# Mutating a minibinder against adenylate kinase

Target, adenylate kinase from Enterobacterales: MIHNTAIHLLGASGSGTTSVGRQLETLSGIRHFDTDNFYWQDSSVPYSHPRPESDRKKLLLEALPESGAWVLSGSLCGWGDFLIPRFNLVIWLRVDQNLRMERLRERETERYGSAIYPGGNMWQKSQIFLNWAEAYDSDVEVSRNAQKHADWLKKIACPVFIISNNDAIEETVNVIMGKLGTYTDNA

Starting minibinder: MDIEELIEKLASASSEEVEENYEEWYEILNEKFGEYAKQGDEDSFEMASGAFDELEELRKKYLESQ

Here is the predicted structure of the unmutated complex.
């Protein structure tokens, strides 16, 4: 049984951090939390109102267990450094850029259908989003999300692993569970 | 009208009100979404994306009700 293990998952849009976190919970009982549930106020318009930073901190500290195993998916960059001492393992999920973009295009098509084809009323919005997401790995200043994550990871004292999520999600979860077995044996 | 004001309007707008204002509200969101993408402002980018989705959902409801 995994005891007192706090895991953070981060990665690009389309890298699967939330899905991997959910699957860890489903397969192993590791409690899953997502930063979006703490960052944003409840609203009929999603992502419309960030909570004040003090409220985010309070809610997150109240929700996260003091013992047992849990995983937090989502970005803490710029607001969540207070959690750094809590983590036992941080995982940066990476996906090959072409595959990640294929997954994002599929998700956009499922969500919007023909509205994202040229001439559709969501075409321009979808193109801006996909260009933004594609730039995660580039060295263009506006698109330095990978560098932002790399810089944040320099603050982490616990083990940090880069783990690919190019294959079936169960394979990724199995790799994570292997890392956890290694580190929980030393507790 | 700034984007925060537009989001407050979207939170309470009827689908009819959205259809009446669609072109204006779409243009505001499209411009801000592009600005936030260029700036690398992830939180504002996500905020604008959510507002875009709500605008389109309400317009879809109006069109389906006709």
């Amino acid at each position: 049984m995994i005891h007192n293990t706090a895991i953070h998952l981060l990665g690009a849009s389309g890298s699967g951090t939330t899905s991997v976190g959910r699957q860890l919970e489903t397969l192993s009982g590791i409690r899953h939390f997502d930063t979006d549930n703490f960052y944003w106020q409840d609203s009929s318009v999603p992502y419309s109102h960030p909570r004040p930073e003090s409220d985010r901190k309070k809610l997150l500290l109240e929700a996260l267990p003091e013992s047992g195993a849990w995983v937090l998916s989502g970005s803490l960059c710029g607001w969540g450094d207070f959690l750094i001492p809590r983590f036992n393992l941080v995982i940066w999920l990476r996906v090959d850029q072409n595959l990640r973009m294929e997954r994002l295009r599929e998700r956009e098509t499922e969500r919007y259908g023909s509205a994202i084809y040229p001439g559709g009323n969501m075409w321009q919005k979808s193109q801006i989003f996909l260009n933004w997401a594609e730039a995660y790995d580039s060295d263009v200043e506006v698109s330095r999300n990978a560098q932002k994550h790399a810089d944040w990871l320099k603050k982490i004292a616990c083990p940090v692993f880069i783990i690919s999520n190019n294959d079936a999600i169960e394979e990724t979860v199995n790799v994570i569970m292997g890392k956890l077995g290694t580190y929980t044996d030393n507790a | 009208m700034d984007i925060e004001e537009l989001i407050e309007k979207l939170a309470s707008a009827s689908s009819e009100e959205v259809e009446e204002n669609y072109e204006e509200w779409y243009e505001i969101l499209n411009e801000k979404f592009g600005e936030y993408a260029k700036q690398g402002d992830e939180d504002s980018f996500e905020m604008a994306s959510g507002a875009f989705d709500e605008l389109e959902e309400l317009r879809k409801k109006y069109l389906e009700s006709q």

Every structure and binding outcome here was predicted by computer modelling, and none was measured.

## Y26I+F45H

The Y26I+F45H mutant's affinity was estimated to be lower than that of the starting design, which remained the parent, meaning the best design so far. Both mutations replaced large aromatic side chains, Tyr26 in helix 2 and Phe45 in helix 3. Neither design could be placed reliably on the target, so contacts could not explain the drop.

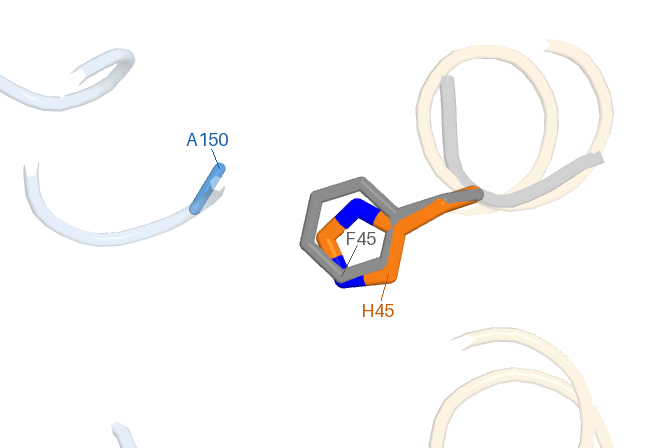
F45H near target Ala150, with the old binder laid onto the new pose, the old side chain gray, the new one orange and the target blue. Only one of the repeated predictions is pictured each time, with dashes for its possible hydrogen bonds; a bond that most other predictions lack is treated as absent in the text.

## G50D

Seemingly, G50D also lowered the predicted affinity relative to the parent. It put a negative charge in helix 3 where there had been no side chain, but the binding geometry remained too uncertain to show why that hurt.

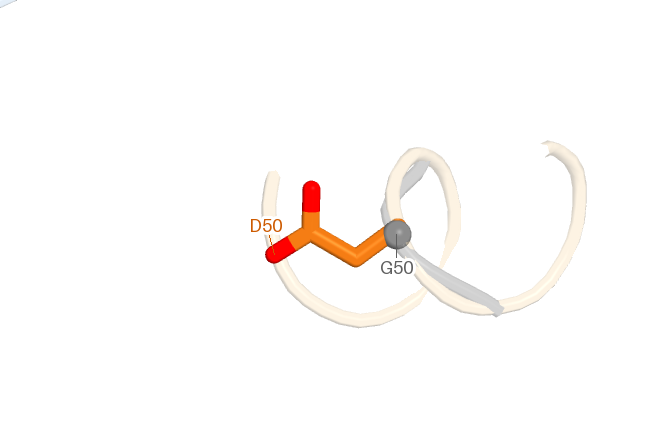
G50D, with the old binder laid onto the new pose and no target residue close enough to draw.

## G34W

With G34W, the modelled affinity fell. The smallest residue gave way to the largest in helix 2, yet the added aromatic surface did not settle the binder into a dependable pose. Gly34 stayed.

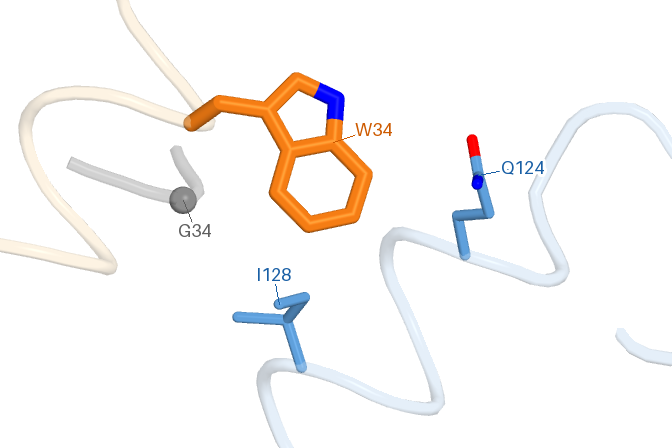
G34W with target Gln124 and Ile128.

## M47F

The M47F mutant was predicted to engage the target less strongly than the parent did. A rigid ring may have fitted this helix 3 position less well than flexible methionine, though there was no trustworthy pose to check that against.

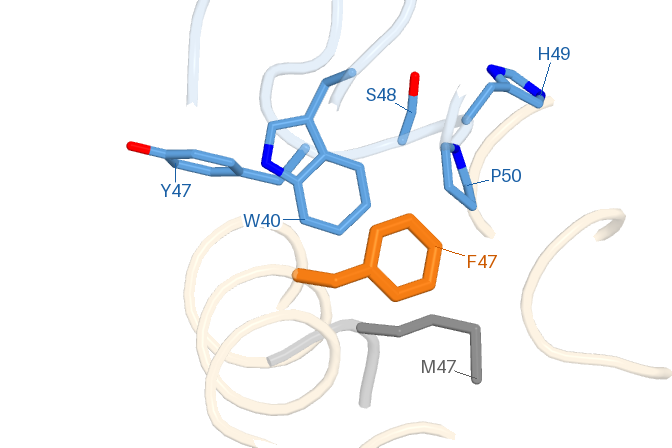
M47F with target Trp40 and Tyr47 through Pro50.

## F33Y+A51W

F33Y+A51W was expected to bind on par with the parent and was not kept. Adding a hydroxyl in helix 2 and a bulky ring in helix 3 left the binder's placement unresolved.

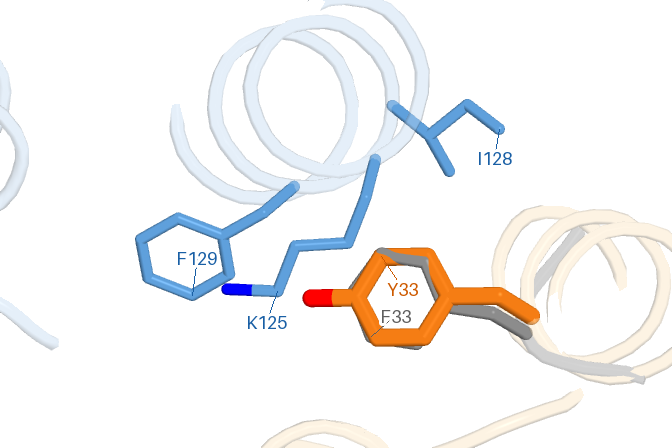
F33Y with target Lys125, Ile128 and Phe129.

## N30A+E54R

Carrying N30A+E54R, the binder was predicted to bind far more readily, and it became the parent. It now had a credible pose, in which Arg54 of helix 3 lay against target loop residues Ser44 and Val45, while Ala30 of helix 2 grazed target Gln124 and Ile128.

Arginine reversed the charge and offered a longer side chain for packing. Alanine favors helices and may have fitted more easily beside the target's helix. Because they came together, neither could be given the credit.

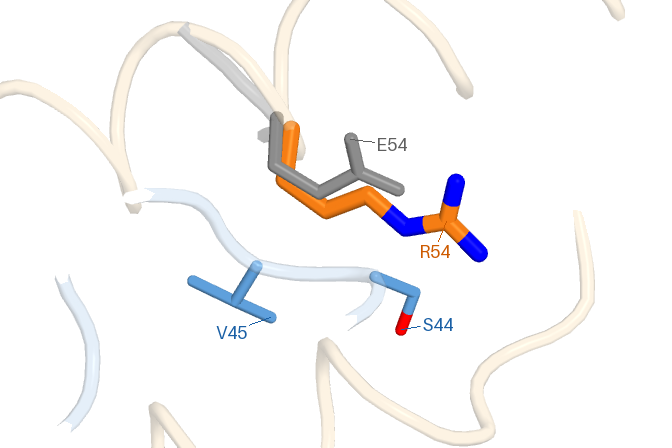
E54R with target Ser44 and Val45.

## R59Q

The R59Q mutant's affinity was estimated to be close to the parent's. In helix 3, Arg59 had only brushed target Asn121, whereas Gln59 hydrogen-bonded to it. Elsewhere, binder Asp43 lost its packing against target Pro50. The new hydrogen bond brought no net gain, and Arg59 stayed.

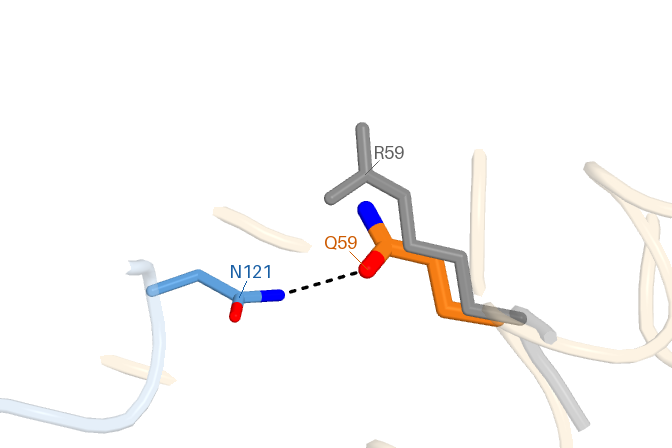
R59Q with target Asn121.

## G40E+G50W

G40E+G50W appeared to have far lower affinity than the parent in the model, and its pose was no longer reliable. Binder Gly40, in the loop between helices 2 and 3, had lightly touched target Val142 and Ser143. Gly50 in helix 3 had skimmed target Val45, Pro46 and Tyr47. Tryptophan may have crowded that close approach, or glutamate may have been repelled by target Glu141, but the pair could not distinguish these explanations.

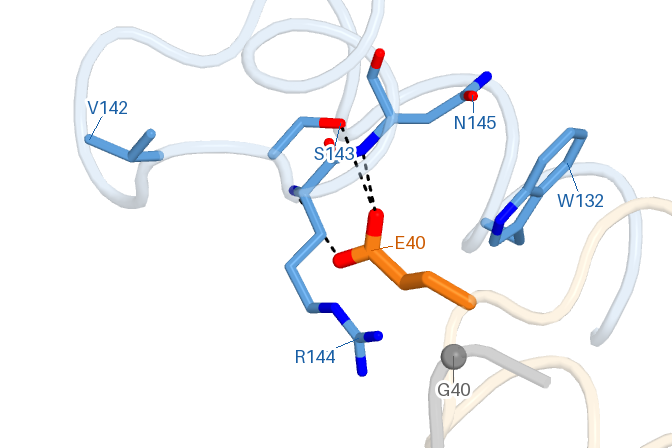
G40E with target Trp132 and Val142 through Asn145.

## I28L+E42D

With I28L+E42D, the predicted affinity stayed about where it was, and the parent was retained. Neither isoleucine nor leucine at position 28 in helix 2 made lasting contact with the target. In helix 3, Glu42 had packed and formed a salt bridge with target Arg144, while the shorter Asp42 rested against target Ser143 instead. In this setting, the exchange had no evident cost.

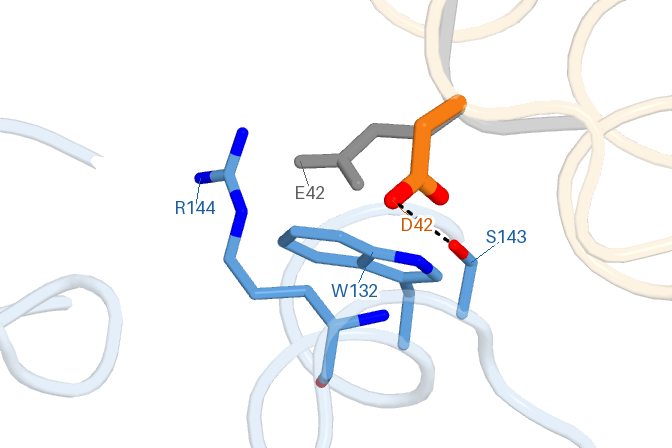
E42D with target Trp132, Ser143 and Arg144.

## Q39S

In the prediction, the Q39S mutant engaged the target more strongly than the parent did, and it was carried forward. Gln39 in the binder's loop had had no consistent partner, whereas Ser39 just reached target Ser143.

New packing also appeared between binder Ile7 and target Ser48, binder Met47 and target Trp40, and binder Asp53 and target Tyr112. The smaller loop residue may have let the whole binder sit closer, spreading the benefit beyond the mutated site.

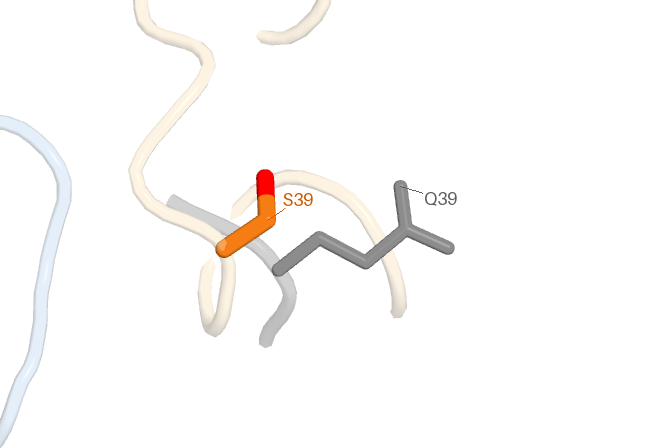
Q39S, with no target residue close enough to draw.

## G40K

G40K was expected to bind more strongly than the parent and took its place. Gly40 had made only glancing contact with target Ser143 and Lys148. Lys40 reached from the binder's loop to pack against target Glu141 and form a salt bridge with it. Giving that acidic residue a positive partner plausibly explained the gain.

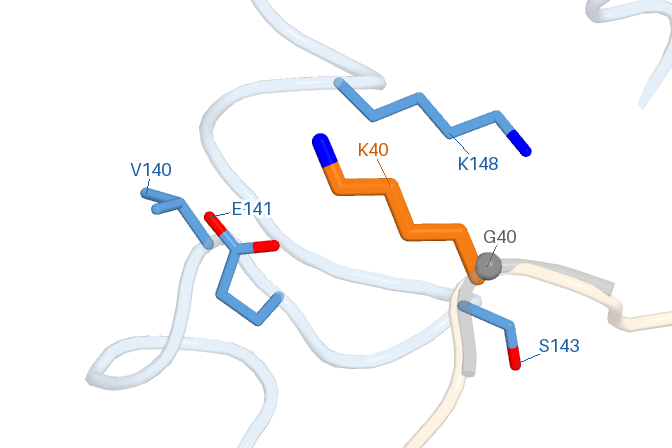
G40K with target Val140, Glu141, Ser143 and Lys148.

## F52D+R54T

The affinity of F52D+R54T was estimated to be far lower than the parent's. In helix 3, Phe52 had packed against target Lys125, but Asp52 scarcely reached that lysine or target Met122. Thr54 kept the contact with target Val45 and lost the one with Ser44.

Binder Ala37 also left target Trp132, and hydrogen bonds from binder Ser39 to target Ser143 and binder Ser49 to target Lys125 disappeared. Shortening both side chains probably loosened the interface, although their separate effects were unknown. Placing an acid near a lysine did not guarantee a salt bridge.

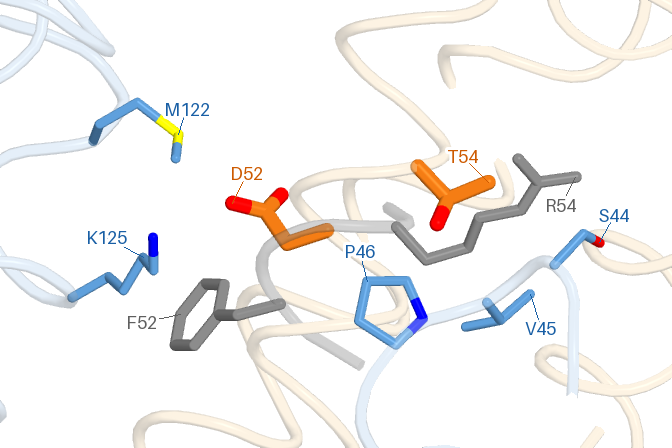
F52D+R54T with target Ser44, Val45, Pro46, Met122 and Lys125.

## F45R

The F45R mutant's computed affinity was lower than that of the parent. Phe45 in helix 3 had nestled against target Phe129 and Trp132. With Arg45 the binder adopted a different pose, in which the arginine formed a salt bridge with target Asp36 and leaned on target Tyr47. These contacts apparently could not make up for the lost aromatic packing.

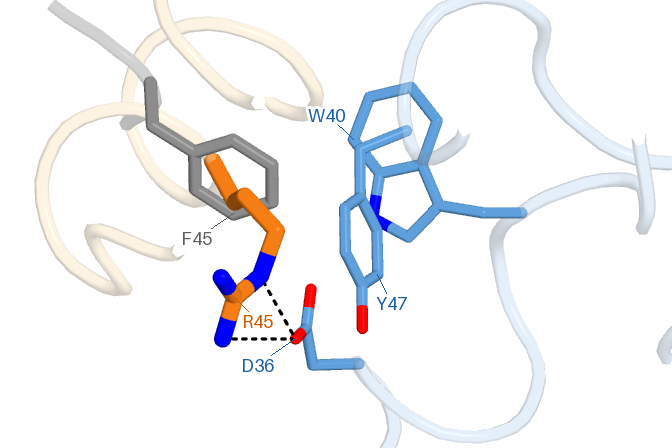
F45R with target Asp36, Trp40 and Tyr47, the old binder laid onto the new pose.

## E42D

E42D alone seemingly left the predicted affinity far below the parent's. Glu42 had packed against target Ser143 and Arg144, forming a salt bridge with the latter. Asp42, one methylene shorter, merely grazed target Trp132 and Asn145. Nearby, binder Ser39 lost its backbone hydrogen bond to target Ser143, and Lys40 lost its packing and salt bridge with target Glu141.

The same mutation had been tolerated alongside I28L, before Ser39 and Lys40 were present. Glutamate's reach may have mattered more once those loop contacts depended on it.

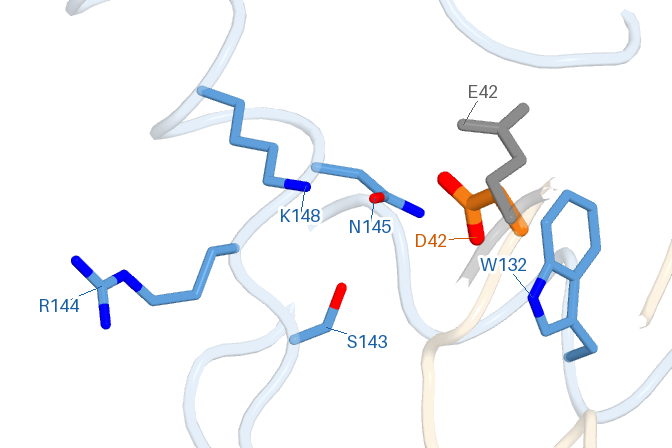
E42D with target Trp132, Ser143, Arg144, Asn145 and Lys148.

## R59S

With R59S, the modelled affinity was essentially unchanged, and the parent stood. Ser59 gave up arginine's faint contact with target Asn121, and binder Tyr26 and Glu56 lost their hydrogen bonds to that residue. Binder Ala30 gained packing against target Gln124, perhaps offsetting the losses.

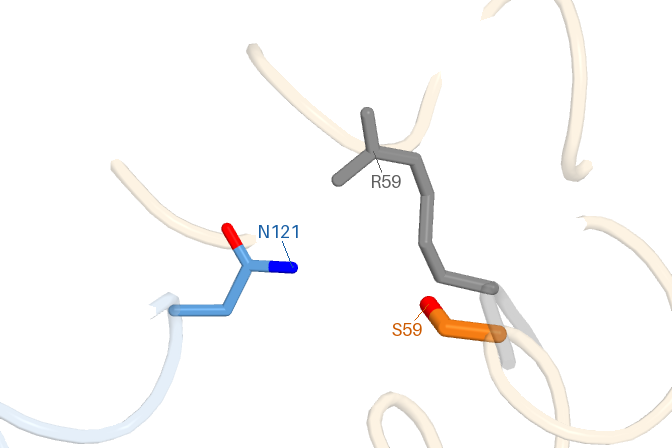
R59S with target Asn121.

## D43N

The D43N mutant was predicted to engage the target far less strongly than the parent did. Asp43 in helix 3 had hydrogen-bonded to target Tyr39 and packed against target Tyr39, Trp40 and Pro50. Asn43 retained only the Tyr39 packing. Although similar in size, a neutral amide generally accepts hydrogen bonds less strongly than a carboxylate, which may explain the loss.

Helix 1 contacts changed too: binder Ile7 left target Val45 and Ser48, and Ala11 lost its backbone hydrogen bond to target Ser44. New contacts with target His49, Ser75 and Ser143 did not compensate.

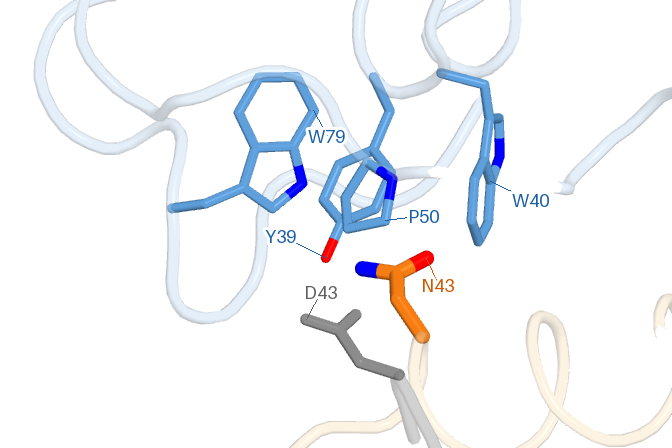
D43N with target Tyr39, Trp40, Pro50 and Trp79.

## D43W

D43W was expected to bind more weakly than the parent and was set aside. Trp43 packed against target Tyr39, Trp40, Ser75 and Trp79 but lacked aspartate's hydrogen bond to Tyr39. Hydrogen bonds formed elsewhere, including one from binder Glu8 to target His49, while binder Ile7, Ala11 and Ser39 lost contacts. The ring's broad packing may explain why the penalty was smaller than with asparagine.

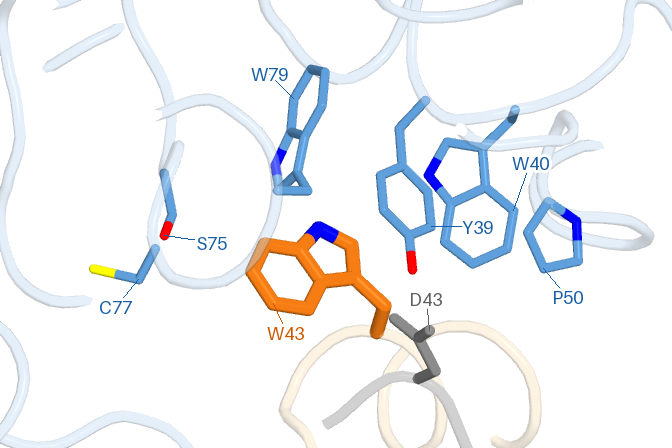
D43W with target Tyr39, Trp40, Pro50, Ser75, Cys77 and Trp79.

## N30A+Q39S+G40K+E54R

The best design of the series carried N30A+Q39S+G40K+E54R. It had a confidently modelled interface and was predicted to bind far more strongly than the starting minibinder.

Final sequence: MDIEELIEKLASASSEEVEENYEEWYEILAEKFGEYAKSKDEDSFEMASGAFDRLEELRKKYLESQ

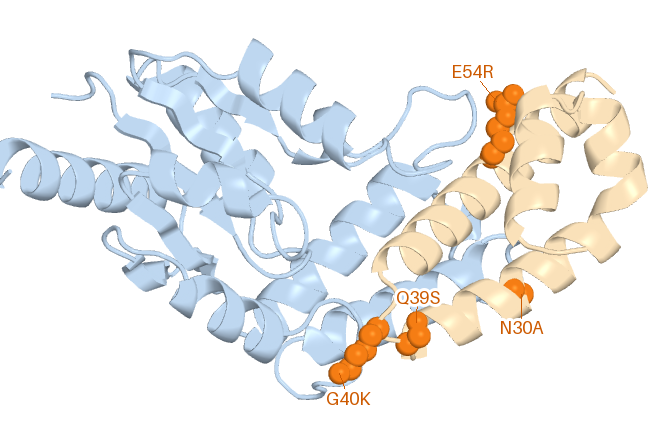
The final complex, with the target pale blue, the binder pale orange and side chains that differ from the start as orange spheres.

## What the predictions favored

Helix 3 carried most of the modelled interface. The predictions favored aspartate at binder position 43 to hydrogen-bond with target Tyr39, glutamate at 42 to reach target Arg144, and phenylalanine at 45 against target Phe129 and Trp132. In the preceding loop, they favored a small serine at 39 beside target Ser143 and a positive lysine at 40 facing target Glu141.

Support for binder Ala30, for Phe52 against target Lys125 and for Arg54 against target Ser44 and Val45 came only from paired mutations. Binder Phe33 added packing on target Lys125, Ile128 and Phe129. Binder Glu46 formed a salt bridge with target Arg144, as did Asp53 with target Arg111 and Lys125, though neither acid was varied. Position 59 tolerated both glutamine and serine.

The predictions argued against removing the charge at binder position 43, shortening Glu42 once the loop was engaged, putting arginine at 45, or shortening 52 and 54 together. Both mutants that replaced Gly50 fared worse, as did large rings at 34 and 47 in the starting design, although uncertain poses left the reasons open.